# A nanobody against a DUF2442 protein, side chain by side chain

Let's begin with a tryptophan. It sits in a loop of our target, a DUF2442 domain-containing protein from Bacteroidales, and shares the site with several aspartates and some helical, hydrophobic residues. Every structure and every effect on binding here comes from computation, and none is measured.

Here is the target: MTEDIDLICVTGVEYVKGYTMRLEFSNGKVKLVNFLPLLKGKLFEPLKDLRNFVQFGLTHWALEWYNGADFAPDYLYRNGVEA

And here is the starting nanobody: QVQLVESGGGLVQPGGSLRLSCAASGFTLSDSSFKGVGWFRQAPGQGLEAVAKISANSGGTYYADSVKGRFTISRDNSKNTLYLQMNSLRAEDTAVYYCAARERPDDGRRSGPLYWGQGTLVTVSS

Structure prediction before any mutation:
């Protein structure tokens, strides 16, 4: 089943443990995302230090960190598992 | 270069109607290199709120709960223009309204570039 998720937003975020967060989405779904395998490349490498990883926020319904790293809501939706 | 120019704002009485326009240039509103376009608003002393969006590919729409049934987003691809029809206006709809477009990113993990217009003021007051 392919849902058109181009307009999806992250509406809530909760840190769980390690590199896993619980995300709420604008379509009502809640998903768990393990970020460790997603933290690839120079911009994301600092986030492998958990002290940096927990310094996240929601900006325009997207997940973003202090250094400008972010994840698109539709990408997180595809890579999450239903909670 | 992507540009968005809003127009149609003004002073209107509660219960009235207003239609906002957003003329796009540098891309077409149905361009698959964009995720979508939409309207955001910022009331005095408040943060930005997404009002309505339309998907570039599917034409699917999103509306904030506060405007459902009163506002309608649409586009005219022949004029490359996005519209927001606002009916049954209330004082709490007073805000600067911005048109915005989200380009698809090269890196699918990240949010794409977000382009904003300069805004148009809507004042709902008796």
């Amino acid at each position: 089943m392919t849902e058109d998720i181009d307009l999806i937003c992250v509406t809530g975020v909760e840190y769980v443990k390690g590199y896993t967060m619980r995300l709420e989405f604008s379509n009502g779904k809640v998903k768990l995302v393990n970020f460790l395998p997603l933290l690839k490349g120079k911009l994301f490498e600092p986030l492998k230090d958990l002290r940096n990883f927990v310094q996240f926020g929601l900006t325009h319904w997207a997940l973003e960190w202090y250094n400008g790293a972010d994840f698109a809501p539709d990408y997180l939706y595809r890579n999450g598992v239903e909670a | 270069q992507v540009q968005l120019v809003e127009s149609g704002g003004g002073l209107v009485q509660p219960g009235g109607s207003l239609r906002l326009s957003c003329a796009a240039s540098g891309f077409t509103l149905s361009d698959s290199s964009f995720k979508g376009v939409g309207w955001f608003r910022q009331a005095p002393g408040q943060g930005l709120e997404a009002v309505a969006k339309i998907s570039a590919n599917s034409g699917g729409t999103y509306y904030a709960d506060s405007v459902k049934g009163r506002f309608t987003i649409s586009r005219d691809n022949s004029k490359n223009t996005l519209y927001l029809q606002m009916n049954s206006l209330r004082a709490e709809d007073t805000a600067v309204y911005y048109c915005a477009a989200r380009e698809r990113p090269d890196d699918g993990r990240r949010s794409g570039p977000l382009y904003w217009g300069q805004g148009t003021l809507v004042t709902v007051s008796s």

That tryptophan, target Trp61, rests against Phe40 of the binder's framework, while the binder's CDR loops cover the rest of the site. We build each variant on the best design so far and compare it with that design.

## The acidic N-terminus and the aromatic patch

Our first change, R104L in CDR3, is predicted to weaken binding. Binder Arg104 forms a salt bridge with target Asp6, and the leucine variant cannot be placed reliably. Losing the positive charge is a plausible cause.

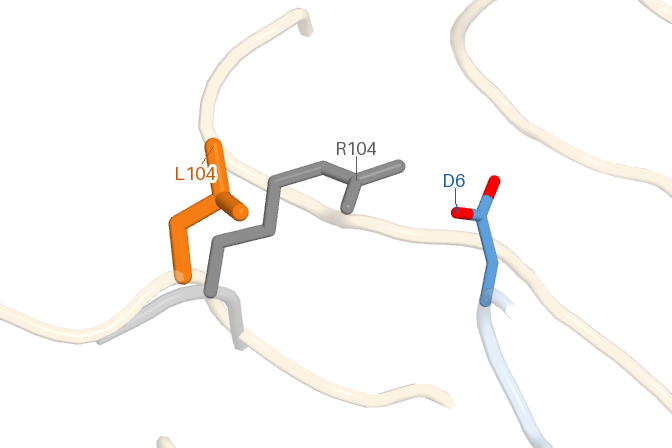
R104L is shown with the old side chain in gray, the new one in orange and target Asp6 in blue. The close-ups each come from a single predicted structure, whose polar contacts are dashed; the text goes by what most predictions agree on, which may be fewer bonds.

S55I+G108A is disfavored by the calculation. In CDR2, Ser55 hydrogen-bonds to target Asp4 and lies against Leu7, while Gly108 in CDR3 grazes target Ala72, Tyr75 and Arg78. Isoleucine lacks serine's hydroxyl, but with paired changes and no dependable model, we cannot assign blame.

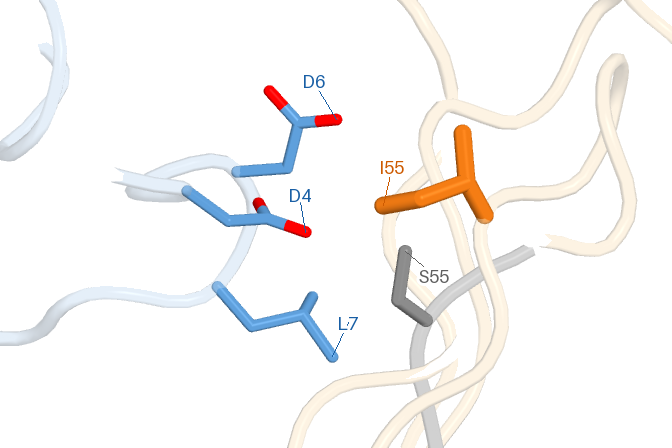
S55I appears beside target Asp4, Asp6 and Leu7.

R109T leaves predicted binding about the same. Arg109 in CDR3 hydrogen-bonds to the target backbone at Leu38 and Lys40 and lies along Phe44, Phe71 and Tyr75. Threonine keeps the Phe71 and Tyr75 contacts and a main-chain hydrogen bond with target Ala72. New packing elsewhere, against target His60 and Trp61, may offset the losses. We keep arginine.

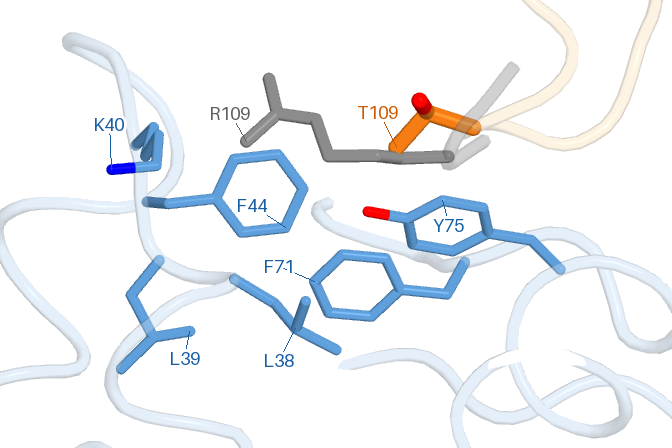
R109T is drawn with target Leu38, Lys40, Phe44, Phe71 and Tyr75.

With S55R+R109Y, predicted binding is weaker. A long arginine replaces the serine beside target Asp4, and a rigid ring replaces the flexible arginine on the aromatic patch. Either might fit poorly, but the pose is too uncertain to tell.

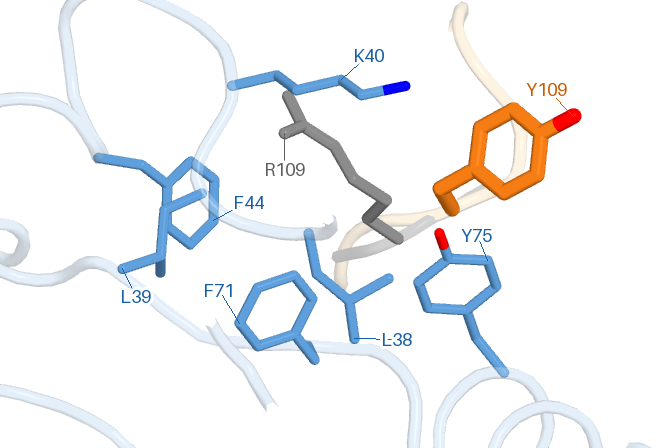
R109Y sits among target Leu38, Lys40, Phe44, Phe71 and Tyr75.

N57R, in CDR2, is predicted to strengthen binding. The asparagine only brushes target Asp6, whereas arginine forms salt bridges with Asp4 and Asp6. Its reach and charge apparently suit this acidic loop, and we carry it forward.

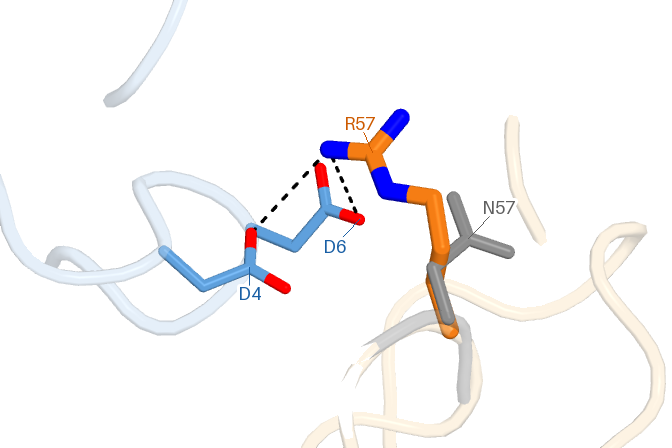
N57R faces target Asp4 and Asp6.

R104H is inferior by the score. It removes the arginine paired with target Asp6, and no trustworthy pose emerges. Histidine is shorter and mostly neutral, so, like leucine, it probably cannot replace that salt bridge.

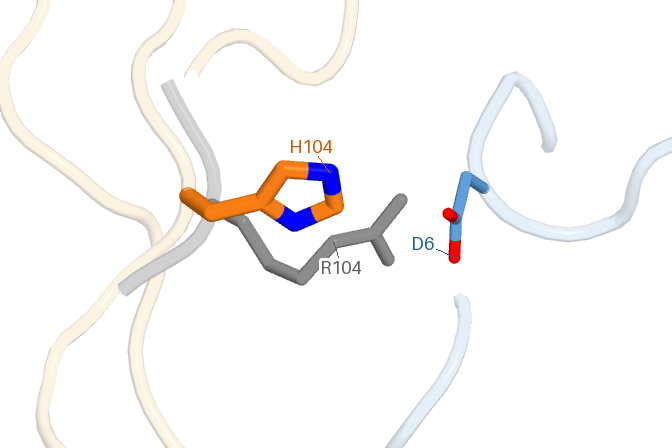
R104H is seen next to target Asp6.

I54W+S58R, both in CDR2, is predicted to diminish binding. Tryptophan, like isoleucine, hardly reaches target Leu7. Arg58 turns serine's hydrogen bond with target Asp4 into a salt bridge, which looks attractive, and packing around target His60 and Trp61 rearranges. These contacts don't clearly explain the result.

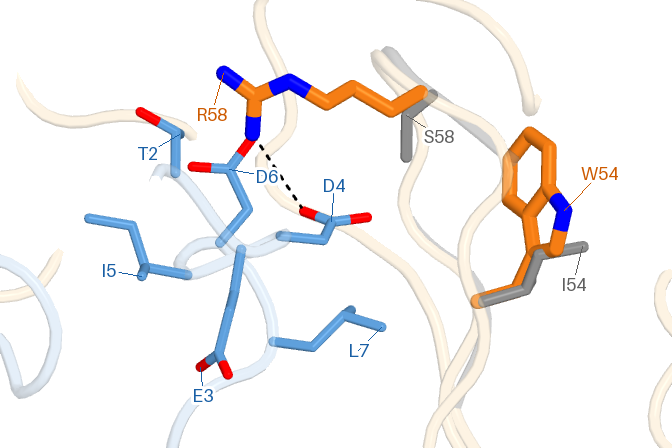
I54W+S58R is shown along the target stretch from Thr2 to Leu7.

## Around target Asp70, Asp74 and Asp6

R110V is about level by the score. Arg110 in CDR3 pairs with target Asp70, hydrogen-bonds to the Gly68 backbone, and touches Leu43 and Phe44. Valine keeps only the Phe44 contact, so those polar interactions may bring little net gain, perhaps because water competes for them. Arginine stays.

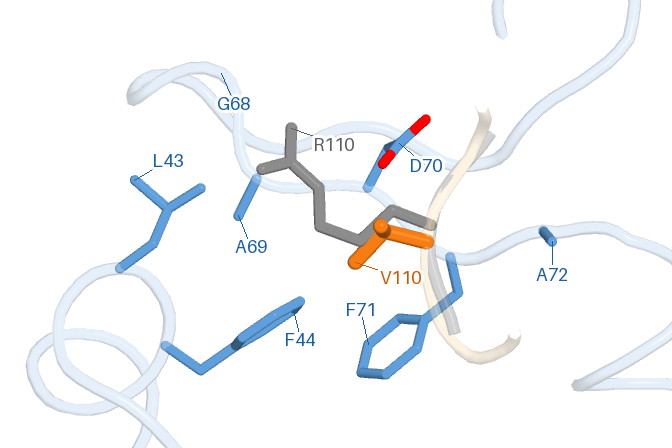
R110V appears with target Leu43, Phe44, Gly68 and Asp70.

The calculation disfavors R57S+R102T. The binder gives up Arg57, which bridges to target Asp4 and Asp6, and CDR3's Arg102, which hydrogen-bonds to the backbone of target His60. We have no reliable pose, though the N57R result suggests that losing Arg57 contributes.

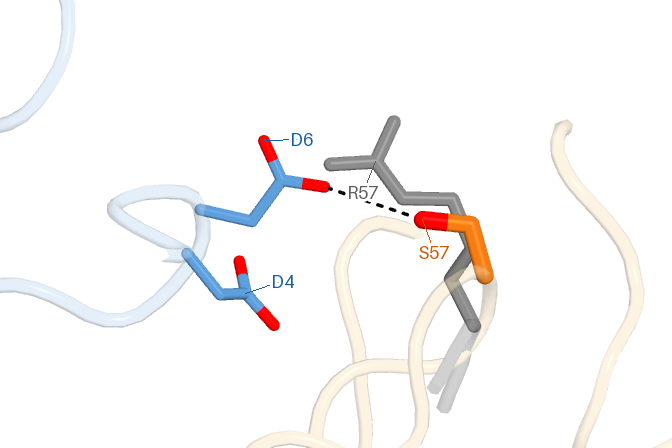
R57S is drawn beside target Asp4 and Asp6.

K35M, in CDR1, is predicted to weaken binding greatly. Binder Lys35 leans on target Asp6 and forms a salt bridge with Asp74. The variant's structure is uncertain, but methionine is similar in size and uncharged, which points to the charge as the valuable feature.

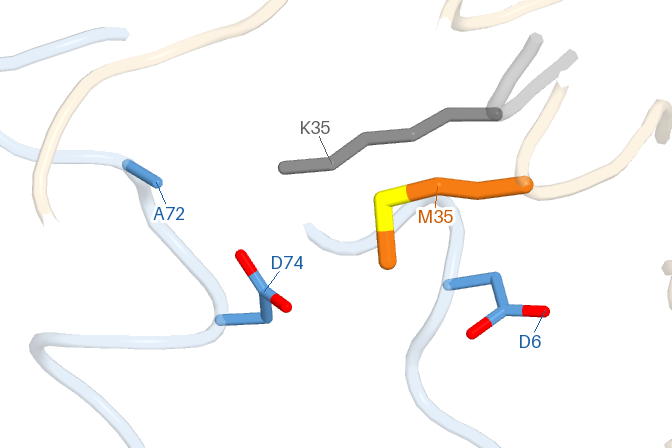
K35M is shown with target Asp6, Ala72 and Asp74.

I54Y+R104Y is far inferior by the score and yields no credible pose. Binder Ile54 makes only glancing contact with target Leu7, while Arg104 pairs with target Asp6. Losing that charge fits the leucine and histidine results, although Tyr54 may add to the damage.

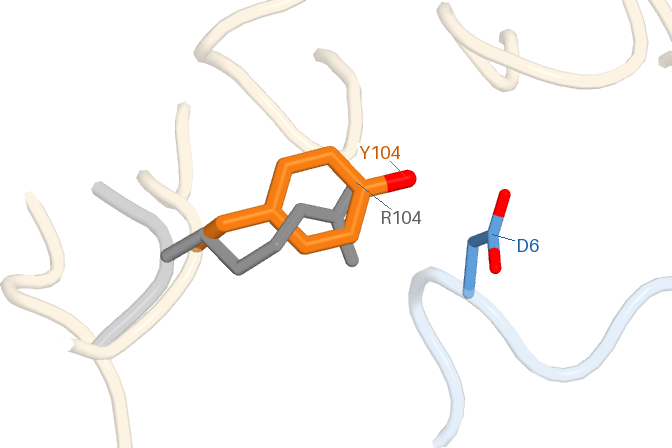
R104Y lies near target Asp6.

Predicted binding is weaker for K35I+R57N. These changes remove the binder's charged partner for target Asp74 and its CDR2 salt bridges to Asp4 and Asp6. Reduced charge pairing is a reasonable inference, but without a settled pose we cannot say why the drop is milder than for K35M.

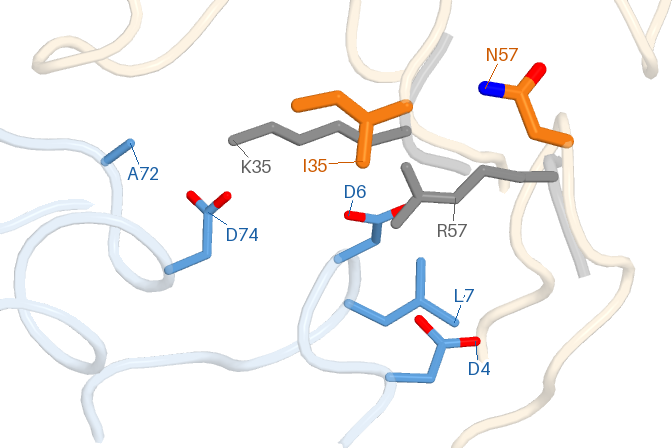
K35I+R57N appears with target Asp4, Asp6, Leu7, Ala72 and Asp74.

K35S+G60N is strongly disfavored by the calculation. Serine cannot form lysine's salt bridge with target Asp74, and asparagine adds bulk in CDR2 where glycine skims target Leu7. The complex is not modelled with confidence, and either change could contribute.

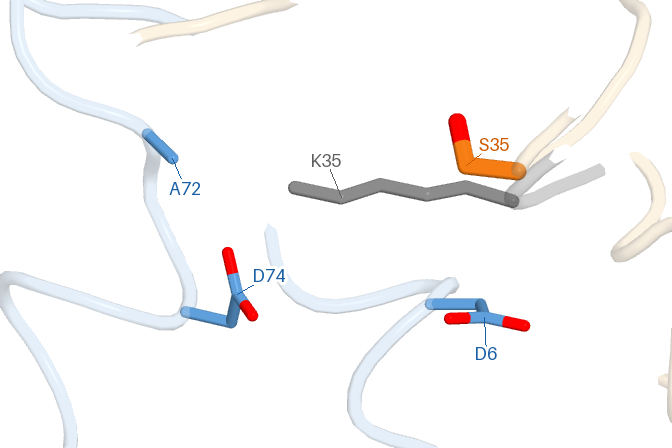
K35S is seen beside target Asp6, Ala72 and Asp74.

## The target surface from Asp70 to Tyr75

I54F+R109V makes no appreciable difference to predicted binding. Binder position 54 remains at the fringe of target Leu7. Valine, like threonine, holds on to target Phe71, Tyr75 and the Ala72 backbone, suggesting that arginine's longer reach is dispensable. We adopt neither change.

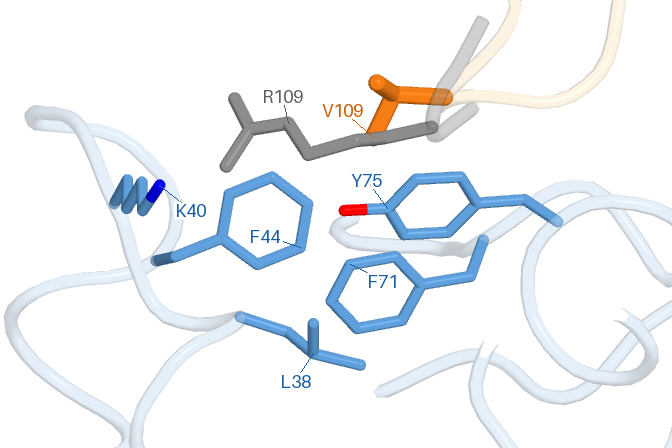
R109V is drawn with target Leu38, Lys40, Phe44, Phe71 and Tyr75.

S58A+R109A is predicted to diminish binding. Binder Ala58 loses the hydrogen bond to target Asp4, and neighboring Arg57 loses its bridge to target Asp6. Binder Ala109 keeps target Ala72 and Tyr75 but, unlike threonine or valine, lets go of Phe71. Any of these losses could matter.

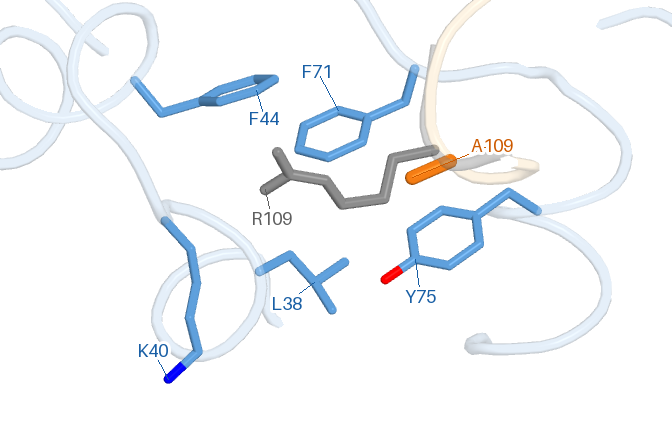
R109A sits among target Leu38, Lys40, Phe44, Phe71 and Tyr75.

K35S+S111L is superior by the score. Binder Ser35 still touches target Asp6 but has no salt bridge with Asp74. In CDR3, Leu111 gives up serine's side-chain hydrogen bond to target Asp70, keeps the backbone one, and settles against Asp70, Ala72 and Pro73. Some framework packing also shifts from target Trp61 to His60. Because the other variants lacking Lys35 fare worse, leucine's nonpolar packing is the likelier benefit, though it isn't tested alone. Both changes go forward.

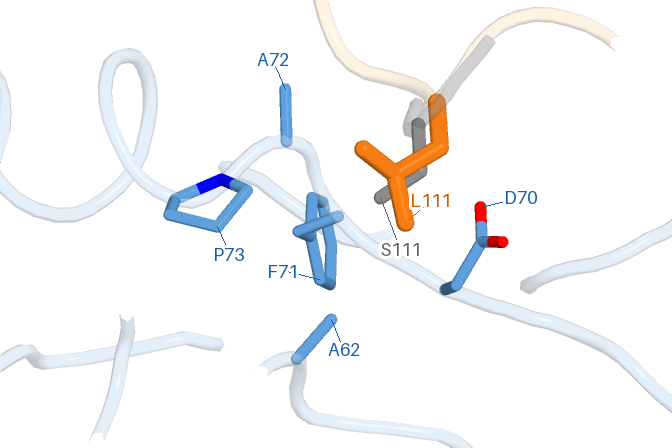
S111L is shown with target Ala62, Asp70, Phe71, Ala72 and Pro73.

S35K+G108P is predicted to boost binding, and we keep both changes. Binder Lys35 regains its salt bridge with target Asp74, and Leu111 now also reaches target Trp61 and Ala62. Pro108 only grazes target Ala72 and Tyr75, though it may stiffen CDR3. A benefit from lysine agrees with K35M, but we cannot separate out proline's share.

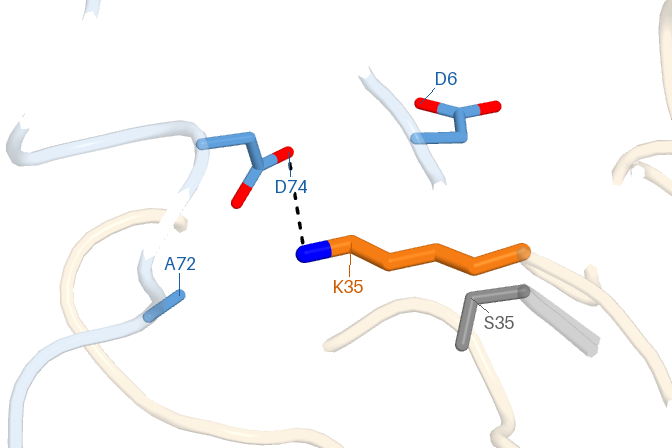
S35K appears beside target Asp6, Ala72 and Asp74.

## The whole interface

The best design overall differs from the start by N57R+G108P+S111L. Its predicted binding is far stronger, and its interface is modelled with moderate confidence.

Here is its sequence: QVQLVESGGGLVQPGGSLRLSCAASGFTLSDSSFKGVGWFRQAPGQGLEAVAKISARSGGTYYADSVKGRFTISRDNSKNTLYLQMNSLRAEDTAVYYCAARERPDDPRRLGPLYWGQGTLVTVSS

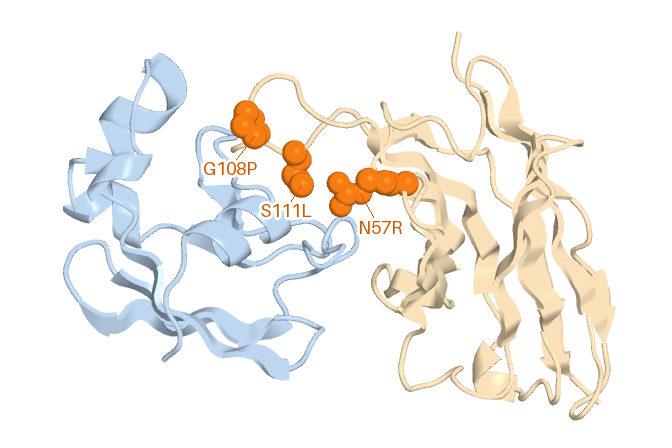
The final complex shows the target in pale blue and the binder in pale orange, with side chains that differ from the start as orange spheres.

So what does this target want? The predictions favor long, positive side chains at binder positions 35, 57 and 104: lysine for target Asp74, and arginines for the loop carrying Asp4 and Asp6. They also favor designs with leucine at binder position 111, which joins framework Phe40, Leu48 and Trp116 and CDR3's Leu114 around our opening tryptophan.

Binder position 109 seems to need enough side chain to cover target Phe71 and Tyr75, and arginine, threonine and valine all serve. Position 110 tolerates valine, and 108 accommodates proline.

The calculations argue against removing the charge at binder positions 35, 57 or 104. More tentatively, since the evidence comes from paired changes, they argue against replacing the small, hydrogen-bonding serines at 55 and 58, even with arginine. On this acidic surface, the predicted value of a positive charge depends on where it sits.